A phenylalanine near the end of a helix was the most distinctive residue of the site on the cell division protein FtsN, offering an aromatic ring amid small and charged neighbors. The binder set against it was an 86-residue miniprotein of three helices. All structures and outcomes described here were computed, with a prediction rather than an experiment deciding how each design fared.

The target sequence was: MQPKPQETAKAKPAEKASSQRWMVQCGSFKGTDQAESVRAGLAFEGFESRITTGGGWNRVVIGPYKDRASADSTLKRLRSSGHSSCIPLSVGG

The starting binder was: EEEDLDDATIDELLRMIVKLMRKFKSIVEDKDLPNIIRKLKVREIKREFRRIFRKLASRVKDPKIVKLLKKRGKKVEKKFDKVISQ

Folding the sequences together gives this model.
């Protein structure tokens, strides 16, 4: 059975011929102000991010990255900048 | 254009800040840039940052979040001032 025909947001995971992509999630919040505040903190460090919504949550994500090493490098930079709540996510591609 | 921020969304303001901070990093890392020019460029970045930040903060309704943003913005301004004062 194929994964459900969910919105998968084809435009977001980039349609390149990558077999696997990585994202970094830097929080999930009920309030949009809270999510935007985290986005602002990321922007202050030069990280471009976006908010994805689902299930009543606003998630702050950075990416995509071509491999886990790139995501891990970003995570190290994020922690040094005070953003220690970010986690890596593997996304299917 | 740096003039009309009244219609800018939070997303647009944040994207402007990302570009500005990336420019800042590029200026700091440019070994060939004379220090006087580096200082002038960072002063311009600081002016733009304060302008964009003021508009961004005005979009946020929650005073706790505004306070957090101001704290973080102050840290960014210290980075600019460190370069300007060298």
């Amino acid at each position: 059975m194929q994964p459900k025909p969910q919105e998968t947001a084809k435009a977001k995971p980039a349609e390149k011929a990558s077999s696997q992509r990585w994202m970094v999630q830097c929080g999930s919040f009920k309030g949009t102000d809270q999510a935007e505040s985290v986005r602002a903190g990321l922007a202050f460090e030069g990280f471009e991010s976006r908010i994805t919504t689902g299930g009543g949550w606003n998630r702050v994500v950075i990416g995509p990255y071509k491999d886990r090493a790139s995501a891990d490098s970003t995570l190290k930079r994020l922690r040094s900048s005070g953003h220690s709540s970010c986690i890596p996510l593997s996304v299917g591609g | 254009e740096e003039e009309d921020l009244d219609d800018a969304t939070i997303d647009e303001l944040l994207r402007m800040i990302v570009k500005l901070m990336r420019k800042f990093k590029s200026i700091v890392e440019d070994k060939d840039l004379p220090n006087i020019i580096r200082k002038l460029k960072v002063r311009e970045i600081k002016r733009e940052f304060r302008r964009i930040f003021r508009k961004l903060a005005s979009r946020v309704k929650d005073p706790k979040i505004v306070k957090l943003l101001k704290k973080r913005g102050k840290k960014v301004e210290k980075k600019f001032d460190k370069v300007i004062s060298q």

The target's Phe44 was surrounded by the binder's Ile17 and Met21 (first helix), Phe49 and Phe53 (second), and Arg72 and Val76 (third). Salt bridges joined binder Asp11 to target Arg39 and binder Lys79 to target Glu45. Each design was made from the running best and compared with it.

Predicted affinity for the L14N/R15K/L69I design went up, and it became the running best. In the first helix, Leu14 had rested on the target's Arg39 and Ala40, whereas the polar Asn14 met only Arg39. Position 15 still just grazed the target's Glu48. In the third helix, Ile69 settled against the target's Ser37, which leucine had only brushed, and the binder's loop residues Val60 and Asp62 closed on the target's Asp33. A snugger fit there may have helped, though no single change could be credited.

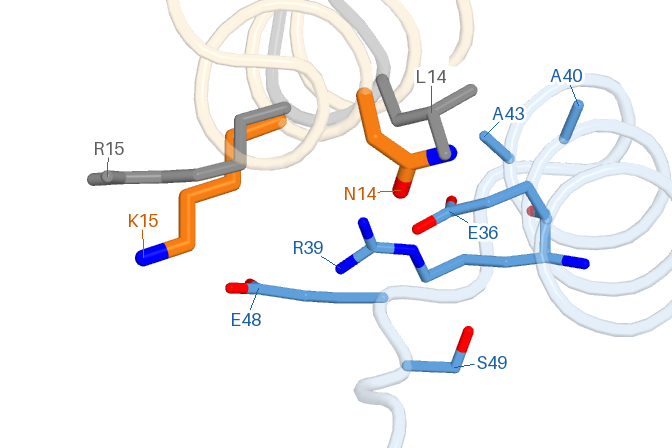
L14N and R15K near the target's Glu36, Arg39, Ala40, Ala43 and Glu48, with old side chains gray, new ones orange and target residues blue. These views use one predicted model apiece and draw its polar contacts as dashes; the text goes by what most predictions agree on, which may be fewer bonds.

Binding was modelled for N14L/D62N/R72K, and the combination hurt it. Leu14 covered more of the target, reaching Ala40 and Ala43. However, Asn62 lost the backbone hydrogen bond to the target's Asp33, and the binder's Val60 and Lys61 also let go of that residue. Lys72 lacked the bond arginine had made to the target's Ser37 backbone. These losses apparently outweighed the added hydrophobic contact.

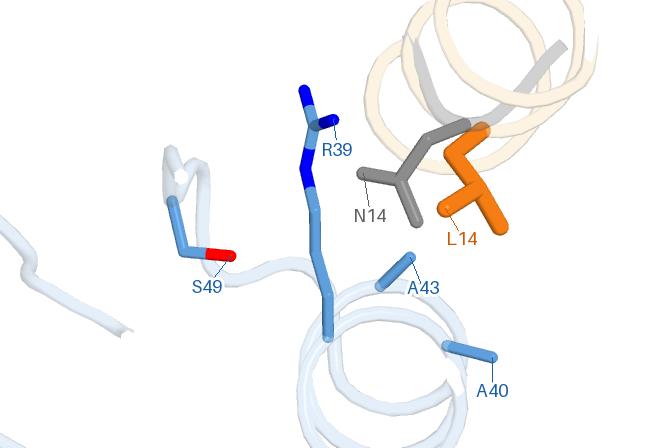
N14L beside the target's Arg39, Ala40, Ala43 and Ser49.

Introducing V18L/I65V/R72F/K79N brought a steep decline in predicted binding. The binder could not be placed reliably, so only the former contacts offered clues. Val18 had fitted against the target's Ala43, Phe47 and Glu48, and Ile65 against its Asp33 and Gln34. Phenylalanine could not reproduce the side-chain hydrogen bonding of Arg72, nor asparagine the salt bridge of Lys79.

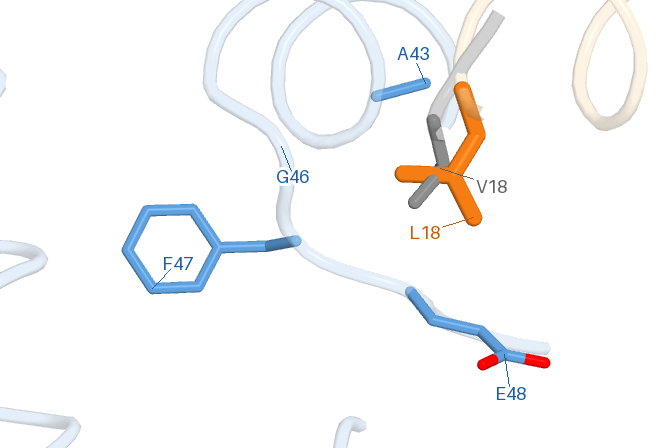
V18L beside the target's Ala43, Gly46, Phe47 and Glu48.

E2G/K15S/K64M/R72K improved the predicted affinity for the target, and all four changes were carried forward. Positions 2 and 64 made no lasting contact before or after, and Ser15 only skimmed the target's Glu48. Lys72 kept arginine's contacts with the target's Phe44 and Ser37 backbone and added a hydrogen bond to Ser37 itself. Lysine suits such a spot, with a hydrocarbon stem for the ring and an amine for the serine. This was a plausible source of the gain, but R72K had also appeared in a losing design, so context seemed to matter.

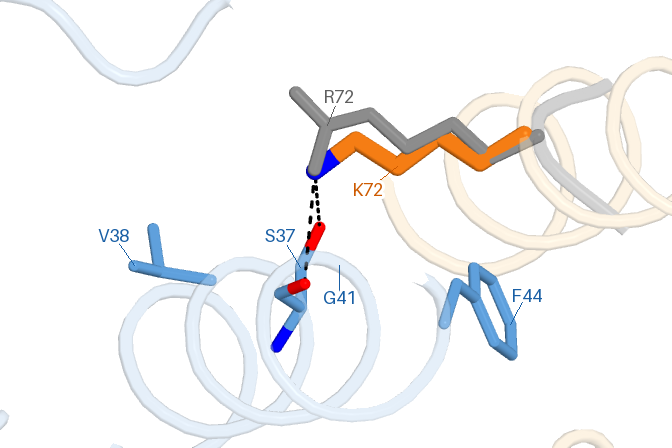
R72K beside the target's Ser37, Val38, Gly41 and Phe44.

Predicted affinity for F49M/D62N/K72E/V76A fell sharply. Met49 still met the target's Phe44, but the small Ala76 scarcely reached it and the binder's Phe53 lost contact. Glu72 lay against the target's Gly41 and Phe44 with no hydrogen bonds to Ser37, while Asn62 slipped from its Asp33. The enclosure around the ring and the polar anchors had weakened together.

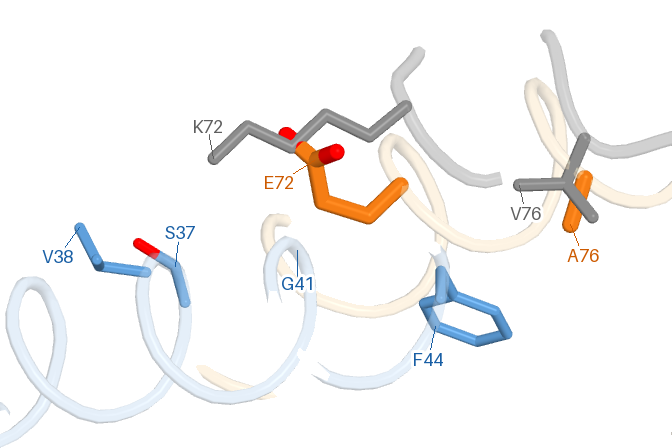
K72E and V76A near the target's Ser37, Val38, Gly41 and Phe44.

When I17V/M21Y/K61R/G73N was evaluated, computed binding suffered greatly. Val17 kept the contacts of isoleucine, but Tyr21 left the target's Phe44 for Glu45 and Gly46. Asn73 reached the ring, which glycine had hardly touched. In the binder's loop, positions 61 and 62 both lost their backbone bonds to the target's Asp33, suggesting a shift that extended well beyond the bulky tyrosine.

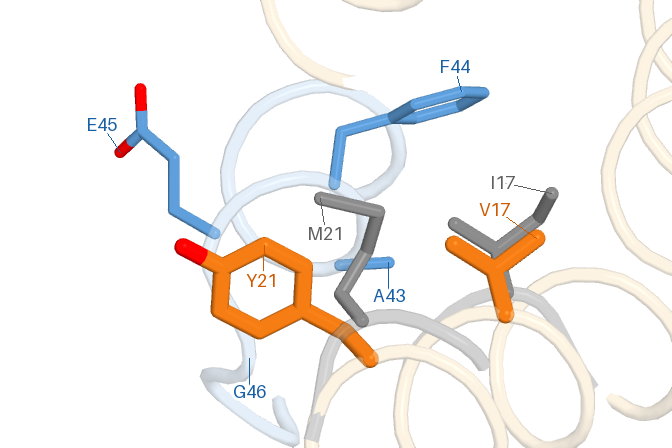
M21Y and I17V near the target's Ala43, Phe44, Glu45 and Gly46.

With V18A/K25Q/D62N came a large drop in expected binding. Ala18 no longer reached the target's Phe47, as valine had. Gln25 removed a positive charge near the target's Arg77 and bonded to its Glu45 backbone, both seemingly favorable. Asn62 held on to the target's Asp33, but the binder's Val60 and Lys61 did not, and Lys72 lost a bond to the target's Ser37. New polar contacts from the binder's Ser15 and Arg22 to the target's Glu48 did not rescue the design.

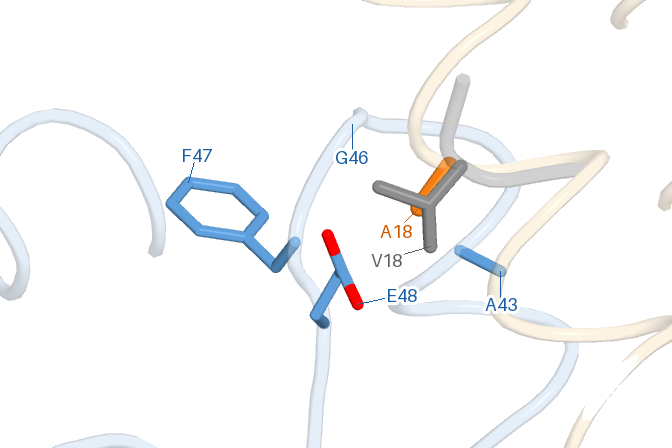
V18A beside the target's Ala43, Gly46, Phe47 and Glu48.

D11E/N14D/R22T/K79N greatly weakened predicted affinity. The salt bridge to the target's Arg39 passed from position 11 to Asp14, leaving Glu11 merely resting on the arginine. The short Thr22 lost the hydrogen bond to the target's Gly46 backbone, Asn79 lost the bridge to its Glu45, and Lys72 released its Ser37. Moving one ion pair probably could not compensate for the other broken links.

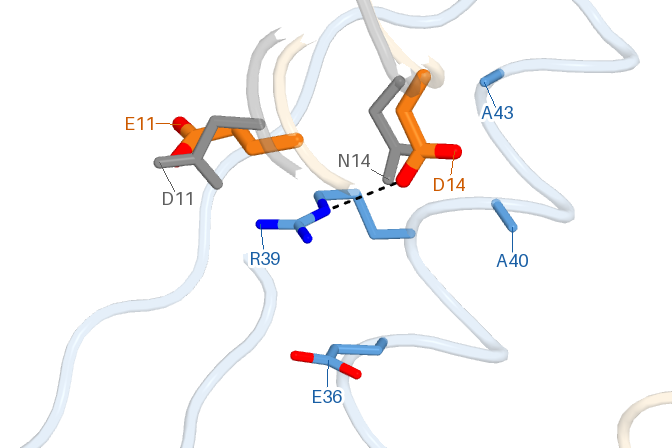
N14D and D11E near the target's Glu36, Arg39, Ala40 and Ala43.

The predicted affinity of N14L/K25Q/D62N went far down. Leu14 again spread over the target's Ala40 and Ala43, while Gln25 only brushed its Glu45. Asn62 kept its contacts, but the binder's Val60 and Lys61 parted from the target's Asp33, and Lys72 from its Ser37 backbone. Both designs containing K25Q/D62N thus fared very poorly, despite relieving the apparent repulsion from the target's Arg77.

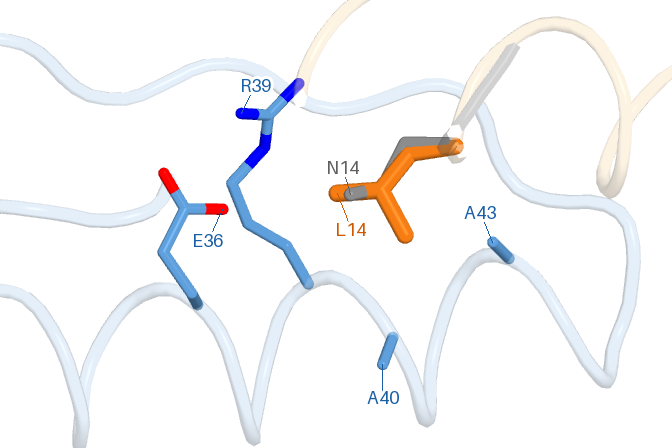
N14L beside the target's Glu36, Arg39, Ala40 and Ala43.

Modelling of M21Y/F53L/K79L indicated that it hurt binding. This time Tyr21 stayed on the target's Phe44 while extending to Glu45 and Gly46, and Leu53 also kept contact with the ring. The clearest loss was the salt bridge to the target's Glu45, which the uncharged Leu79 could not form, although a smaller side chain at 53 may also have contributed.

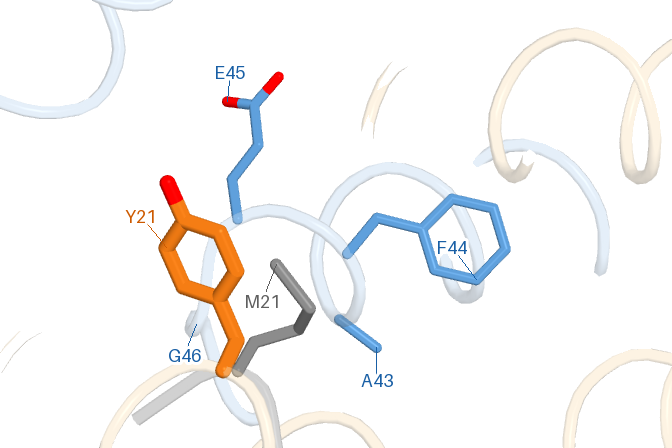
M21Y beside the target's Ala43, Phe44, Glu45 and Gly46.

Introducing N14L/R22Q/S26A/D62N produced a decline in computed binding. Gln22 preserved the hydrogen bond to the target's Gly46 backbone, and position 26 remained away from the interface. Leu14 made its broader contact, but the binder's Ile10 left the target's Glu36 and Val60 left its Asp33. Asn62 bonded to Asp33, though no longer through the backbone. Because N14L had returned only alongside D62N, their effects could not be separated.

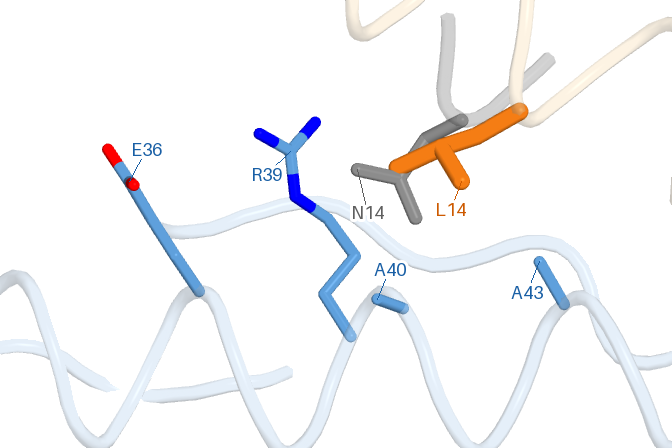
N14L near the target's Glu36, Arg39, Ala40 and Ala43.

N14E/I69L/K72Y left predicted affinity for the target much weaker. Glu14 formed a salt bridge with the target's Arg39 but also came near its like-charged Glu36. Leu69 moved from the target's Ser37 to Phe44, and Tyr72 lay on Gly41 and Phe44 without lysine's hydrogen bonds. Added contact with the ring seemed a poor exchange for the hold on the serine.

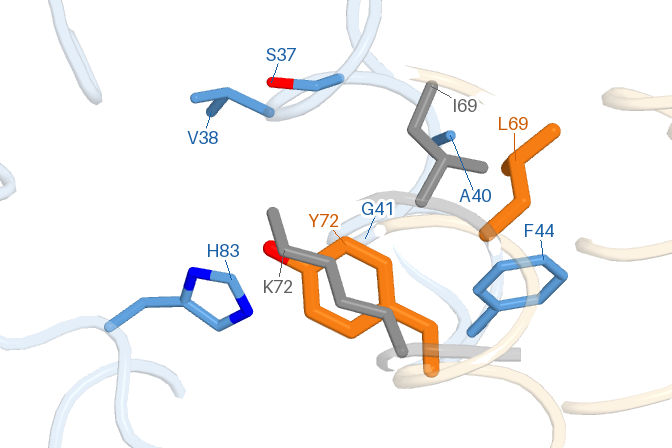
K72Y and I69L near the target's Ser37, Val38, Ala40, Gly41, Phe44 and His83.

Predicted affinity dropped steeply for N14W/I17H/I65N. Trp14 stretched from the target's Arg39 to Phe44, but His17 lost the target's Ala43 and Asn65 its Gln34. The binder's Ile10 and Val60 also lost their contacts. Two branched hydrophobic side chains had become polar, and the large indole may have pushed its neighbors out of place.

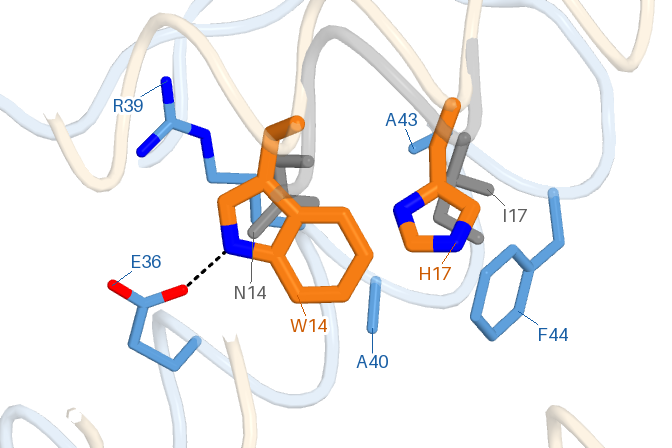
N14W and I17H near the target's Glu36, Arg39, Ala40, Ala43 and Phe44.

Evaluation of D11S/R22Q/F53T predicted serious harm to binding. Ser11 had neither the charge nor the reach to pair with the target's Arg39. Gln22 this time failed to bond to the target's Gly46, and Thr53 fell almost out of range of its Phe44. The binder's Ile69 and Lys72 also loosened from the target's Ser37, so all three helices had given up contacts.

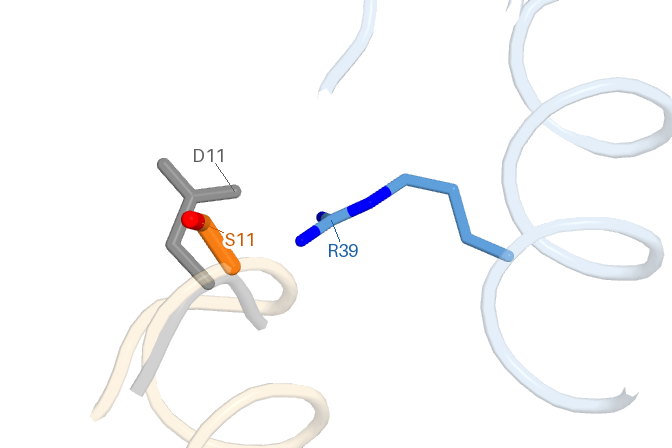
D11S beside the target's Arg39.

With D11W/R22N/G73W, expected binding declined sharply, and no dependable model of the complex emerged. Trp11 removed the charge that had paired with the target's Arg39, and Asn22 was much shorter than the arginine that had reached its Gly46. Trp73 put a large ring where glycine had sat beside the target's Phe44. Crowding was plausible but could not be confirmed.

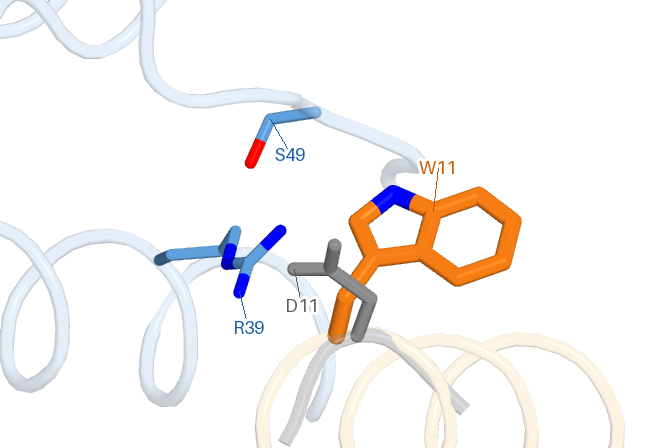
D11W, laid onto the earlier design's pose, beside the target's Arg39 and Ser49.

M21L/L56P/I65M severely weakened predicted affinity, again leaving the binder's position uncertain. Met21 had lain against the target's Phe44 and Ile65 against its Asp33 and Gln34, and both replacements remained hydrophobic. Leu56 had only grazed the target's Ala40, but proline disrupts helical hydrogen bonding and may have distorted the binder's second helix.

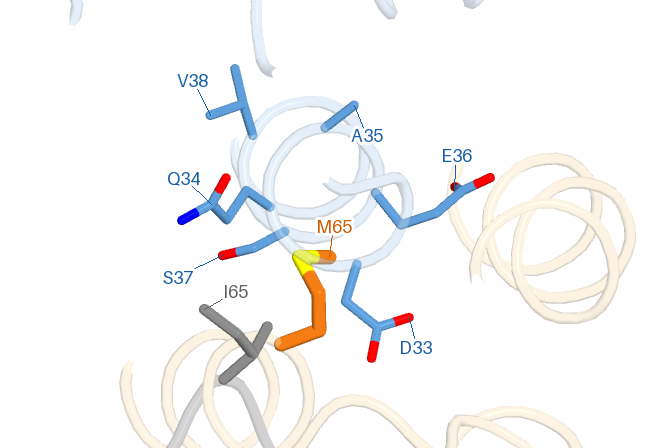
I65M, laid onto the earlier design's pose, beside the target's Asp33, Gln34, Ala35, Glu36, Ser37 and Val38.

The best design overall was the fourth, which differed from the start by E2G/L14N/R15S/K64M/L69I/R72K. It was predicted to bind far better than the starting binder, through a confidently modelled interface.

Its sequence was: EGEDLDDATIDELNSMIVKLMRKFKSIVEDKDLPNIIRKLKVREIKREFRRIFRKLASRVKDPMIVKLIKKKGKKVEKKFDKVISQ

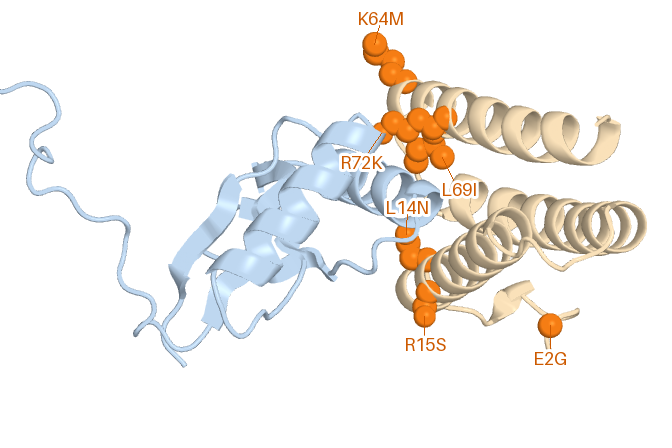
The whole final complex, with the target pale blue, the binder pale orange and side chains that differ from the start as orange spheres.

Since changes always came in groups, the preferences at individual positions remained inferences. The predictions favored a hydrophobic enclosure for the target's Phe44, built from the binder's Ile17, Met21, Phe49, Phe53 and Val76, with Val18 covering the adjoining target loop. They also favored a close hold on the target's Asp33 and Ser37. This came from the binder's Val60, the backbone of Lys61 and Asp62, the branched Ile65 and Ile69, and a lysine at 72 able to touch the ring while bonding to the serine. Around the edges, the preferred binder residues were an aspartate at 11 for the target's Arg39, a long hydrogen bond donor at 22 for its Gly46 backbone, and a lysine at 79 for its Glu45. A neutral, polar asparagine served at 14.

The predictions disfavored designs that shrank or made polar the side chains around the target's Phe44, put bulky rings at binder positions 14, 21, 72 or 73, broke the flanking salt bridges, or placed proline in a helix. Every design that neutralized the binder's Lys25 or Asp62 also lost ground, so nearby like charges were not in themselves a reason to change a residue.